# Fitting a nanobody to the strands and loops of FliW

An exposed protein strand poses two chemical problems at once. Its backbone offers hydrogen bonds that demand precise geometry, while its side chains form an uneven surface that a partner has to cover without burying unpaired polar groups. This site on the bacterial flagellar assembly factor FliW combined strands rich in leucine and phenylalanine with a scattering of prolines, serines and acidic loop residues.

The FliW target sequence: MDTFTAKSGRQYSPLPIDGTQGFPQFFSLLFGGQTYHFRLYVNIPAGLLNDRSAFMELPSAAAFLVVQVEREVSDGTRETIFLRKVAPELEYEAENLALIFPRQLVARNNLNGQGDFGSQVIGGIAPR

The starting nanobody sequence: QVQLVESGGGLVQPGGSLRLSCVASGFTFSSYAMNWFRQAPGKEREFVAGVTSSYGILYYADSVKGRFTVSRDDAKNTVYLQMNSLKPEDTGVYYCKRSDLFSTEALWGQGTQVTVSS

All structures and outcomes here were computed rather than measured, so real binding may differ. Residues are numbered sequentially along each chain, not by an antibody scheme.

In the starting model, the nanobody's first binding loop, CDR1, lay against FliW's N-terminus. CDR2 and the framework after it ran along the target strand from Ser28 to Phe31, and CDR3 reached target Phe4, Pro14 and Ile122. Each candidate carried one change to the incumbent, the best design up to that point.

1. The first candidate changed Ser31 to Asn in CDR1, where the serine only grazed FliW's Met1 and Asp2. It ranked about level with the starting design, which remained the incumbent. The asparagine stayed just as loosely associated with those residues, although binder Lys65 picked up a contact with target Ser28. The longer amide apparently found no useful partner.

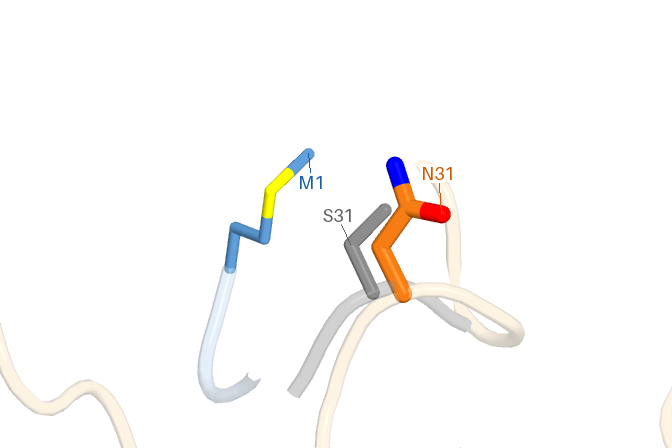
Ser31 to Asn near target Met1, with the old side chain in gray, the new one in orange and target residues in blue. Dashes in these pictures mark polar contacts in a single prediction; only those that persist from model to model count as bonds in the text.

2. Ala33, also in CDR1, made a backbone hydrogen bond to target Asp2 and rested against Pro14. Changing Ala33 to Leu sent computed binding sharply down, and the alanine stayed. The model could not place the nanobody with confidence, so there were no new contacts to inspect. A branched side chain may have been hard to accommodate among the neighbours it had in this design.

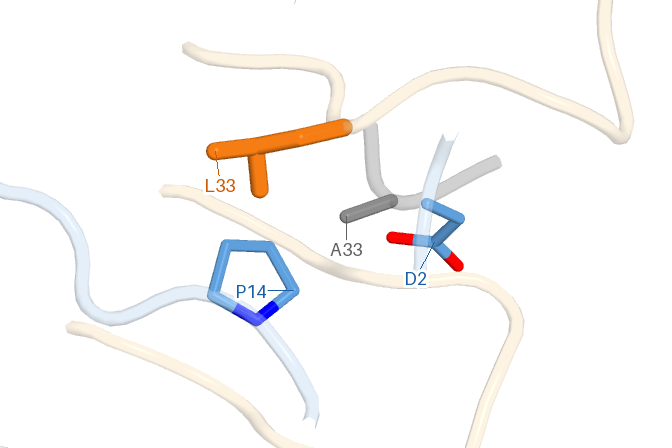
Ala33 to Leu, shown with target Asp2 and Pro14.

3. Ser31 to Glu put a negative charge in place of the serine that skimmed FliW's Met1 and Asp2. The ranking hardly moved, and the incumbent held. Glutamate leaned on Met1, but neighbouring binder Tyr32 lost its hydrogen bond to the Met1 backbone. The gain and the loss may have offset each other.

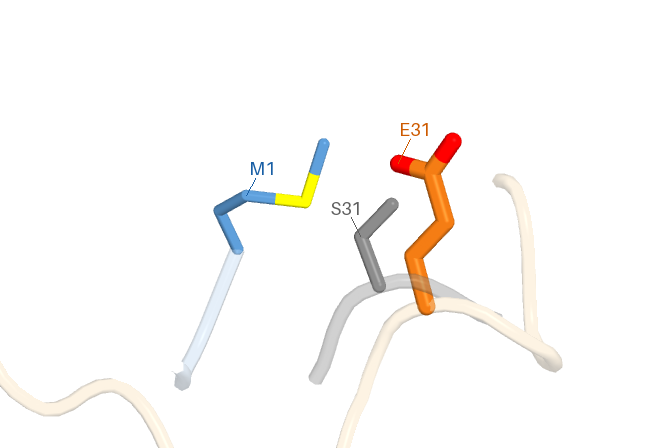
Ser31 to Glu beside target Met1.

4. In CDR2, Tyr55 hydrogen-bonded to the backbone of target Gln11 and lay against Ala126 and Pro127. The candidate with Tyr55 to Lys ranked far worse and was dropped. No dependable binding arrangement emerged. Tyrosine offers a flat face for nonpolar packing and a hydroxyl at a fixed distance, a combination that a flexible, charged chain probably could not reproduce.

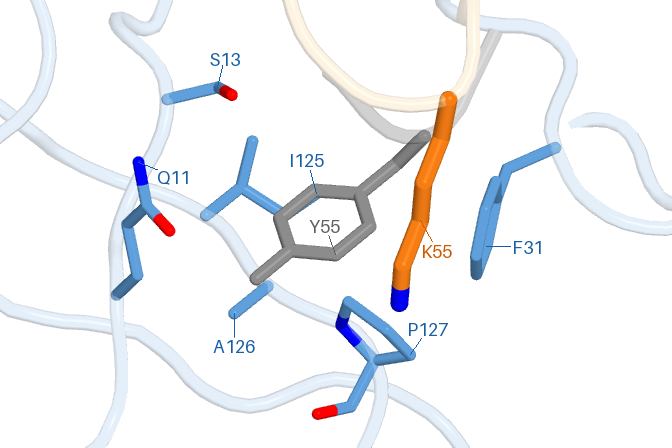
Tyr55 to Lys, laid onto the earlier design's pose, among target Gln11, Ser13, Phe31, Ala126 and Pro127.

5. Tyr55 to Arg replaced the same link to FliW's Gln11, Ala126 and Pro127 with a side chain ending in a flat group of hydrogen-bond donors. Computed binding fell steeply, leaving the incumbent in place. The complex was too uncertain to read. Arginine can stack, but its charge is costly to shield from water, and none of the tyrosine's partners was acidic.

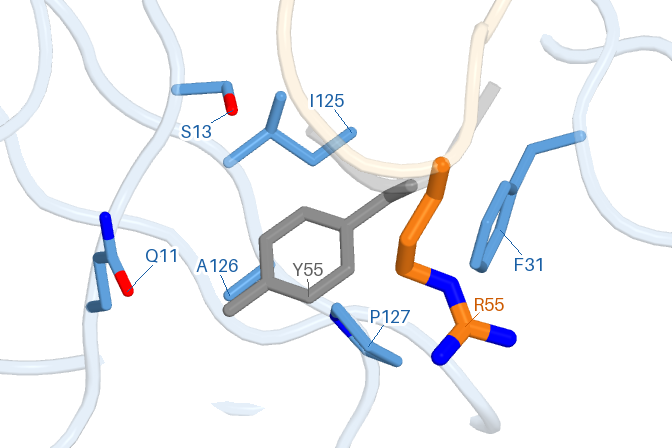
Tyr55 to Arg, overlaid on the earlier pose, with target Gln11, Ser13, Phe31, Ala126 and Pro127.

6. Binder Leu58 in CDR2 paired backbone to backbone with target Leu30. With Leu58 to Glu, the design ranked worse and was set aside. Its position on FliW was no longer well defined. Glutamate has the same backbone groups, so the loss of that bond could not simply be assumed. More likely, a carboxylate was an awkward neighbour for a leucine-rich strand.

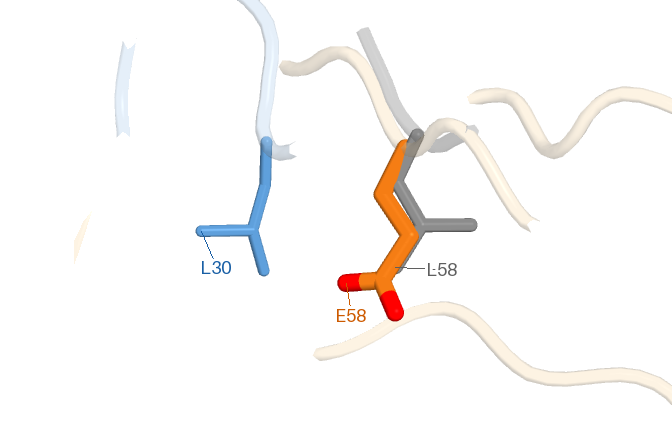
Ser-free view of the change Leu58 to Glu next to target Leu30.

7. Ser54 to Ala removed a hydroxyl from a CDR2 residue that made only glancing contact with FliW's Thr3, Gln11 and Ser13. Computed binding went up, and this candidate became the incumbent. The Ala54 backbone now hydrogen-bonded to target Ser13, and binder Tyr55 added packing against Gln11. Since a methyl group cannot form hydrogen bonds, the benefit probably came from letting the loop settle differently.

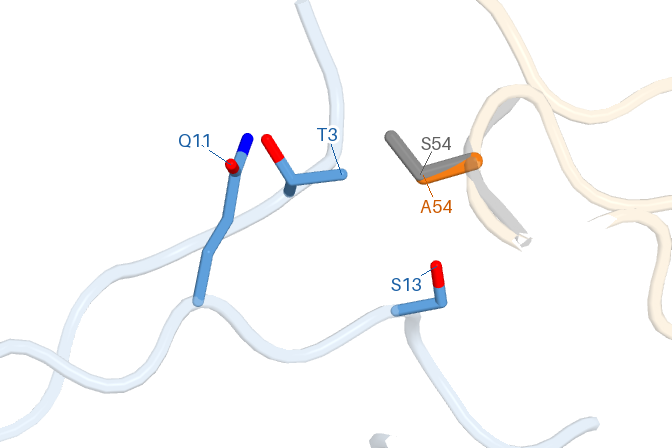
Ser54 to Ala, with target Thr3, Gln11 and Ser13.

8. Tyr55 to Lys was tried again, now alongside Ala54. Here the tyrosine touched target Gln11, Ala126 and Pro127 and kept its hydrogen bond to the Gln11 backbone. The candidate ranked far below the incumbent and was discarded. Again the model gave no reliable placement, suggesting that the change next door had not made the ring any easier to replace with a charged chain.

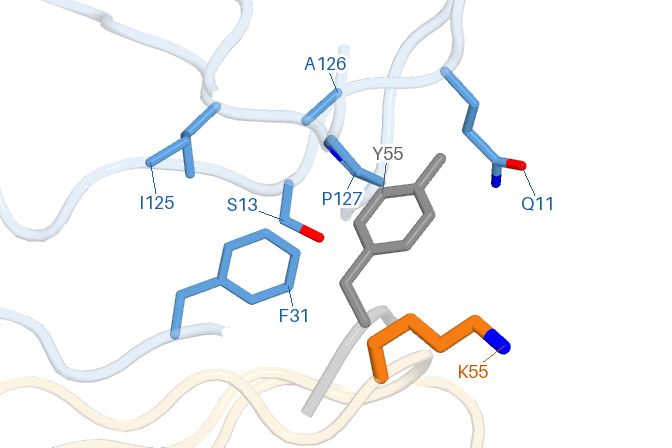
Tyr55 to Lys, superimposed on the earlier design's pose, near target Gln11, Ser13, Ala126 and Pro127.

9. Tyr55 to Trp offered a larger aromatic ring to the same target residues, Gln11, Ala126 and Pro127. Computed binding went down by a wide margin, so tyrosine was kept. The docking was uncertain here too, and charge could not be blamed. Tryptophan is wider and carries its hydrogen-bond donor in a different place, which pointed to a need for tyrosine's particular shape and polar tip.

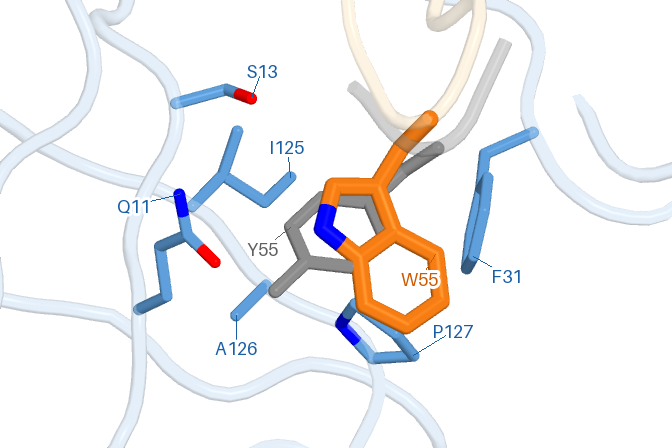
Tyr55 to Trp, set onto the earlier pose, with target Gln11, Ser13, Phe31, Ala126 and Pro127.

10. Another CDR2 tyrosine, Tyr59, hydrogen-bonded to the backbone of FliW's Pro14 and nestled against Leu15, Pro16 and Leu29. Tyr59 to Thr ranked far worse, and the incumbent was unchanged. No trustworthy interface was predicted. Threonine retains a hydroxyl but holds it close to the main chain, probably too close to reach Pro14, and it has little surface with which to cover the leucines.

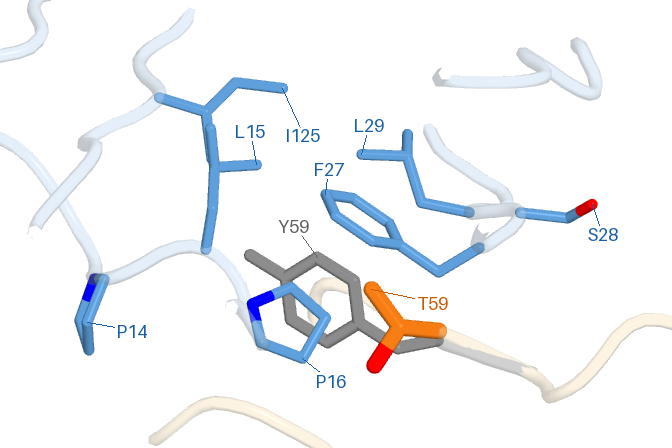
Tyr59 to Thr, laid onto the earlier design's pose, among target Pro14, Leu15, Pro16, Phe27 and Leu29.

11. Ser31 to Asn returned in the Ala54 design, where the serine still only brushed target Met1 and Asp2. Computed binding stayed about the same, and the change was not adopted. This time asparagine packed against Met1, while binder Ala54 lost its hydrogen bond to target Ser13. Position 31 seemed to tolerate larger polar side chains without profiting from them.

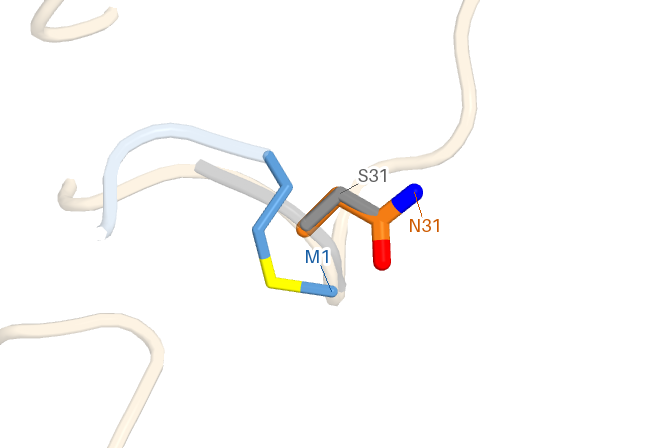
Ser31 to Asn alongside target Met1.

12. Ile57 in CDR2 sat against a nonpolar cluster formed by FliW's Leu29, Phe31 and Ile125. Changing Ile57 to His brought a large drop in computed binding, and isoleucine stayed. The model lost its certainty about where the nanobody belonged. A flat, polar imidazole would plausibly fit this cluster less well than a branched hydrocarbon, and its nitrogens would have few partners there.

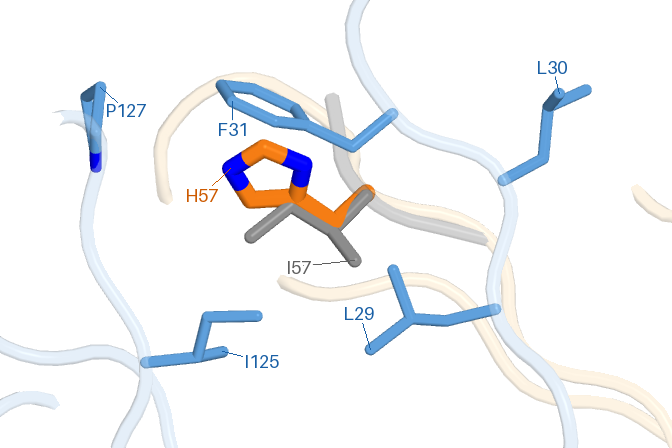
Ile57 to His, overlaid on the earlier pose, with target Leu29, Leu30, Phe31 and Ile125.

13. Tyr59 to Val put a small, wholly nonpolar residue where tyrosine had bonded to the target's Pro14 backbone and covered Leu15, Pro16 and Leu29. The incumbent stayed, as this candidate ranked much worse. Its binding geometry was unresolved. Threonine and valine are similar in size but differ in polarity, so their shared result suggested that the missing length and ring surface mattered.

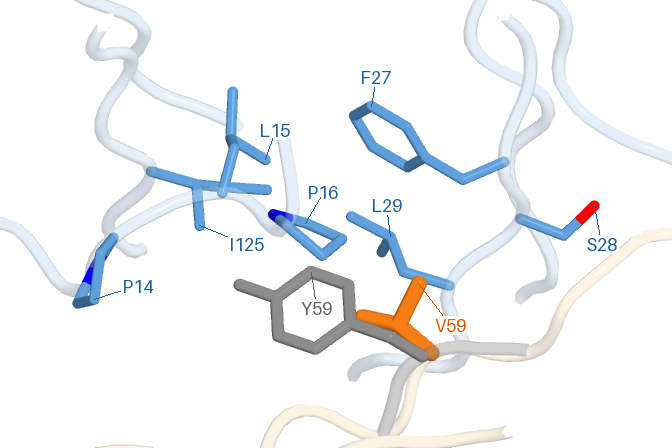
Tyr59 to Val, placed on the earlier design's pose, near target Pro14, Leu15, Pro16 and Leu29.

14. Tyr55 to Val brought a compact hydrophobic group to the position touching FliW's Gln11, Ala126 and Pro127. Down went computed binding, by a large amount, and the change was rejected. The prediction offered no clear complex. Valine was probably too short to span those residues, and its side chain could not hydrogen-bond to Gln11.

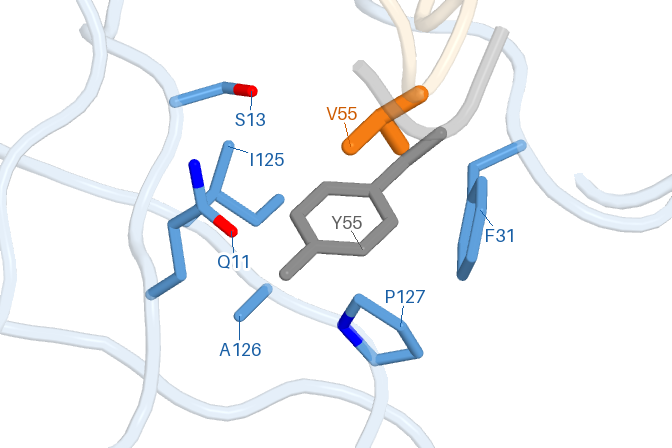
Tyr55 to Val, superimposed on the earlier pose, with target Gln11, Ser13, Ala126 and Pro127.

15. Thr52 to Ser trimmed one methyl group from a CDR2 residue that pressed against target Ser13. The candidate ranked better and took over as incumbent, carrying Ala54 with it. Ser52 made only slight contact with Ser13, and Ala54 gave up its hydrogen bond to that residue. However, binder Tyr55 now packed on Ser13, and binder Ser31 formed a backbone-to-backbone hydrogen bond with target Asp2. The smaller side chain may have given both loops room to adjust.

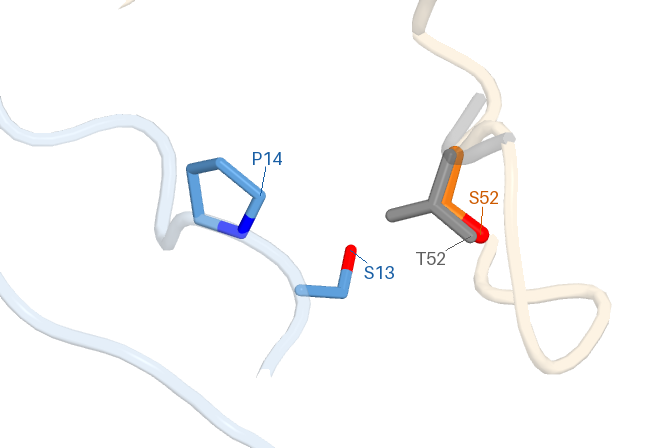
Thr52 to Ser, shown with target Ser13 and Pro14.

16. Ala33 to Leu was revisited with Ser52 and Ala54 in place. In this incumbent, the alanine's contact was its backbone hydrogen bond to FliW's Asp2. Computed binding rose, and the leucine was carried forward. It preserved that bond and packed against target Pro14. Elsewhere, framework Phe37 met target Asp18, framework Arg45 made a backbone hydrogen bond to Gln21, and Tyr59 regained contact with Leu15, while Tyr55 lost its packing on Gln11. The same change had ranked far worse in candidate 2. Trimming position 52 may have made room for leucine, but positions 52 and 54 both differed from the start, so neither could be credited alone.

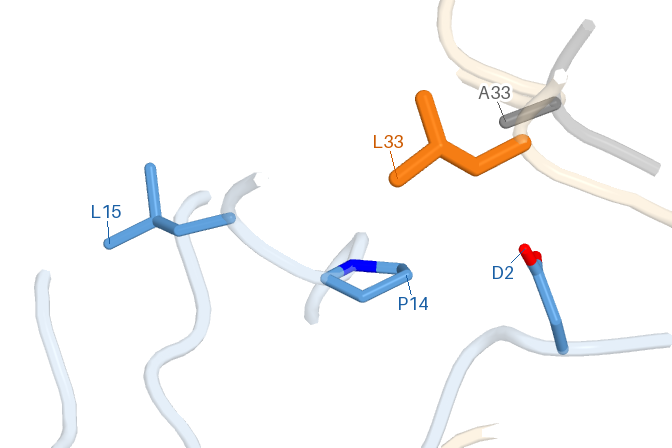
Ala33 to Leu, with target Asp2, Pro14 and Leu15.

17. Tyr55 now touched target Ser13, Phe31, Ala126 and Pro127 and still hydrogen-bonded to the Gln11 backbone. Tyr55 to Thr ranked far worse, so the incumbent stood. The model again failed to settle on an arrangement. A hydroxyl on a short side chain was evidently not enough, in keeping with the idea that this position needed the ring and its polar tip together.

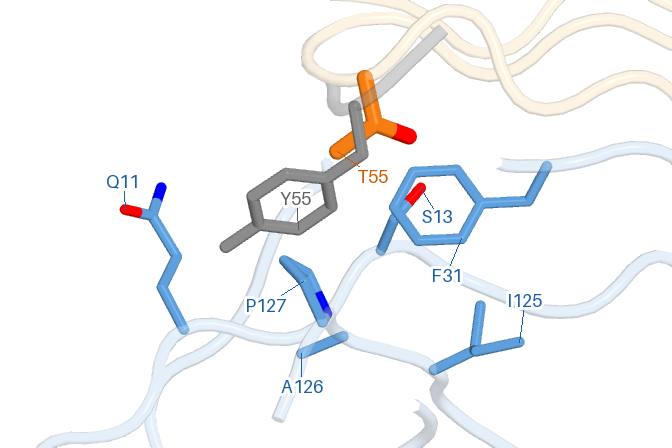
Tyr55 to Thr, laid onto the earlier design's pose, among target Gln11, Ser13, Phe31, Ala126 and Pro127.

The best design overall was candidate 16, combining Ser54 to Ala, Thr52 to Ser and Ala33 to Leu. It ranked far better than the starting nanobody, and its interface was predicted with confidence.

The final nanobody sequence: QVQLVESGGGLVQPGGSLRLSCVASGFTFSSYLMNWFRQAPGKEREFVAGVSSAYGILYYADSVKGRFTVSRDDAKNTVYLQMNSLKPEDTGVYYCKRSDLFSTEALWGQGTQVTVSS

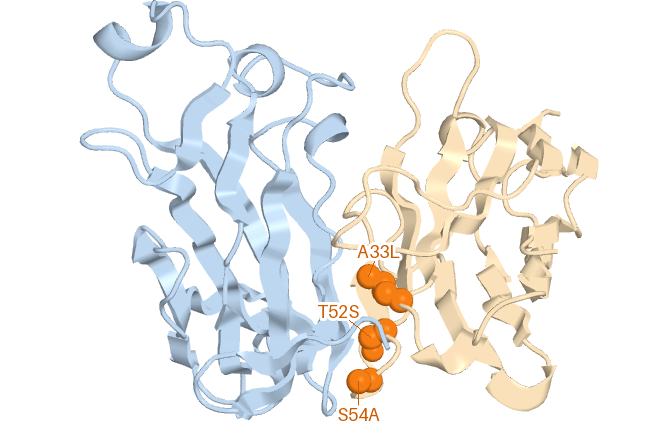
The whole final complex, with FliW in pale blue, the nanobody in pale orange and the side chains that differ from the start as orange spheres.

For this site on FliW, the predictions favor a binder built around CDR2. They favor tyrosine at binder position 55, bonding to the target's Gln11 backbone and covering Ser13, Phe31, Ala126 and Pro127. They also favor tyrosine at 59, bonding to the Pro14 backbone and covering Leu15, Pro16, Phe27 and Leu29. Between them, nonpolar Ile57 and Leu58 suit the target's Leu29 to Phe31 stretch, with the backbones of binder Leu58 and Tyr60 pairing with target Leu30 and Ser28. CDR3's Leu101 and Phe102 add modelled packing around target Phe4, Pro14 and Ile122, although neither was varied.

Around that core, the predictions favor small residues, serine at binder position 52 and alanine at 54. With those present, they favor leucine at 33 against target Pro14. Position 31 reaches target Asp2 through its backbone, and asparagine or glutamate there offered no computed advantage. The changes to avoid are charged, shorter or bulkier replacements for Tyr55, short side chains at 59, histidine at 57, glutamate at 58, and leucine at 33 while the original Thr52 and Ser54 remain.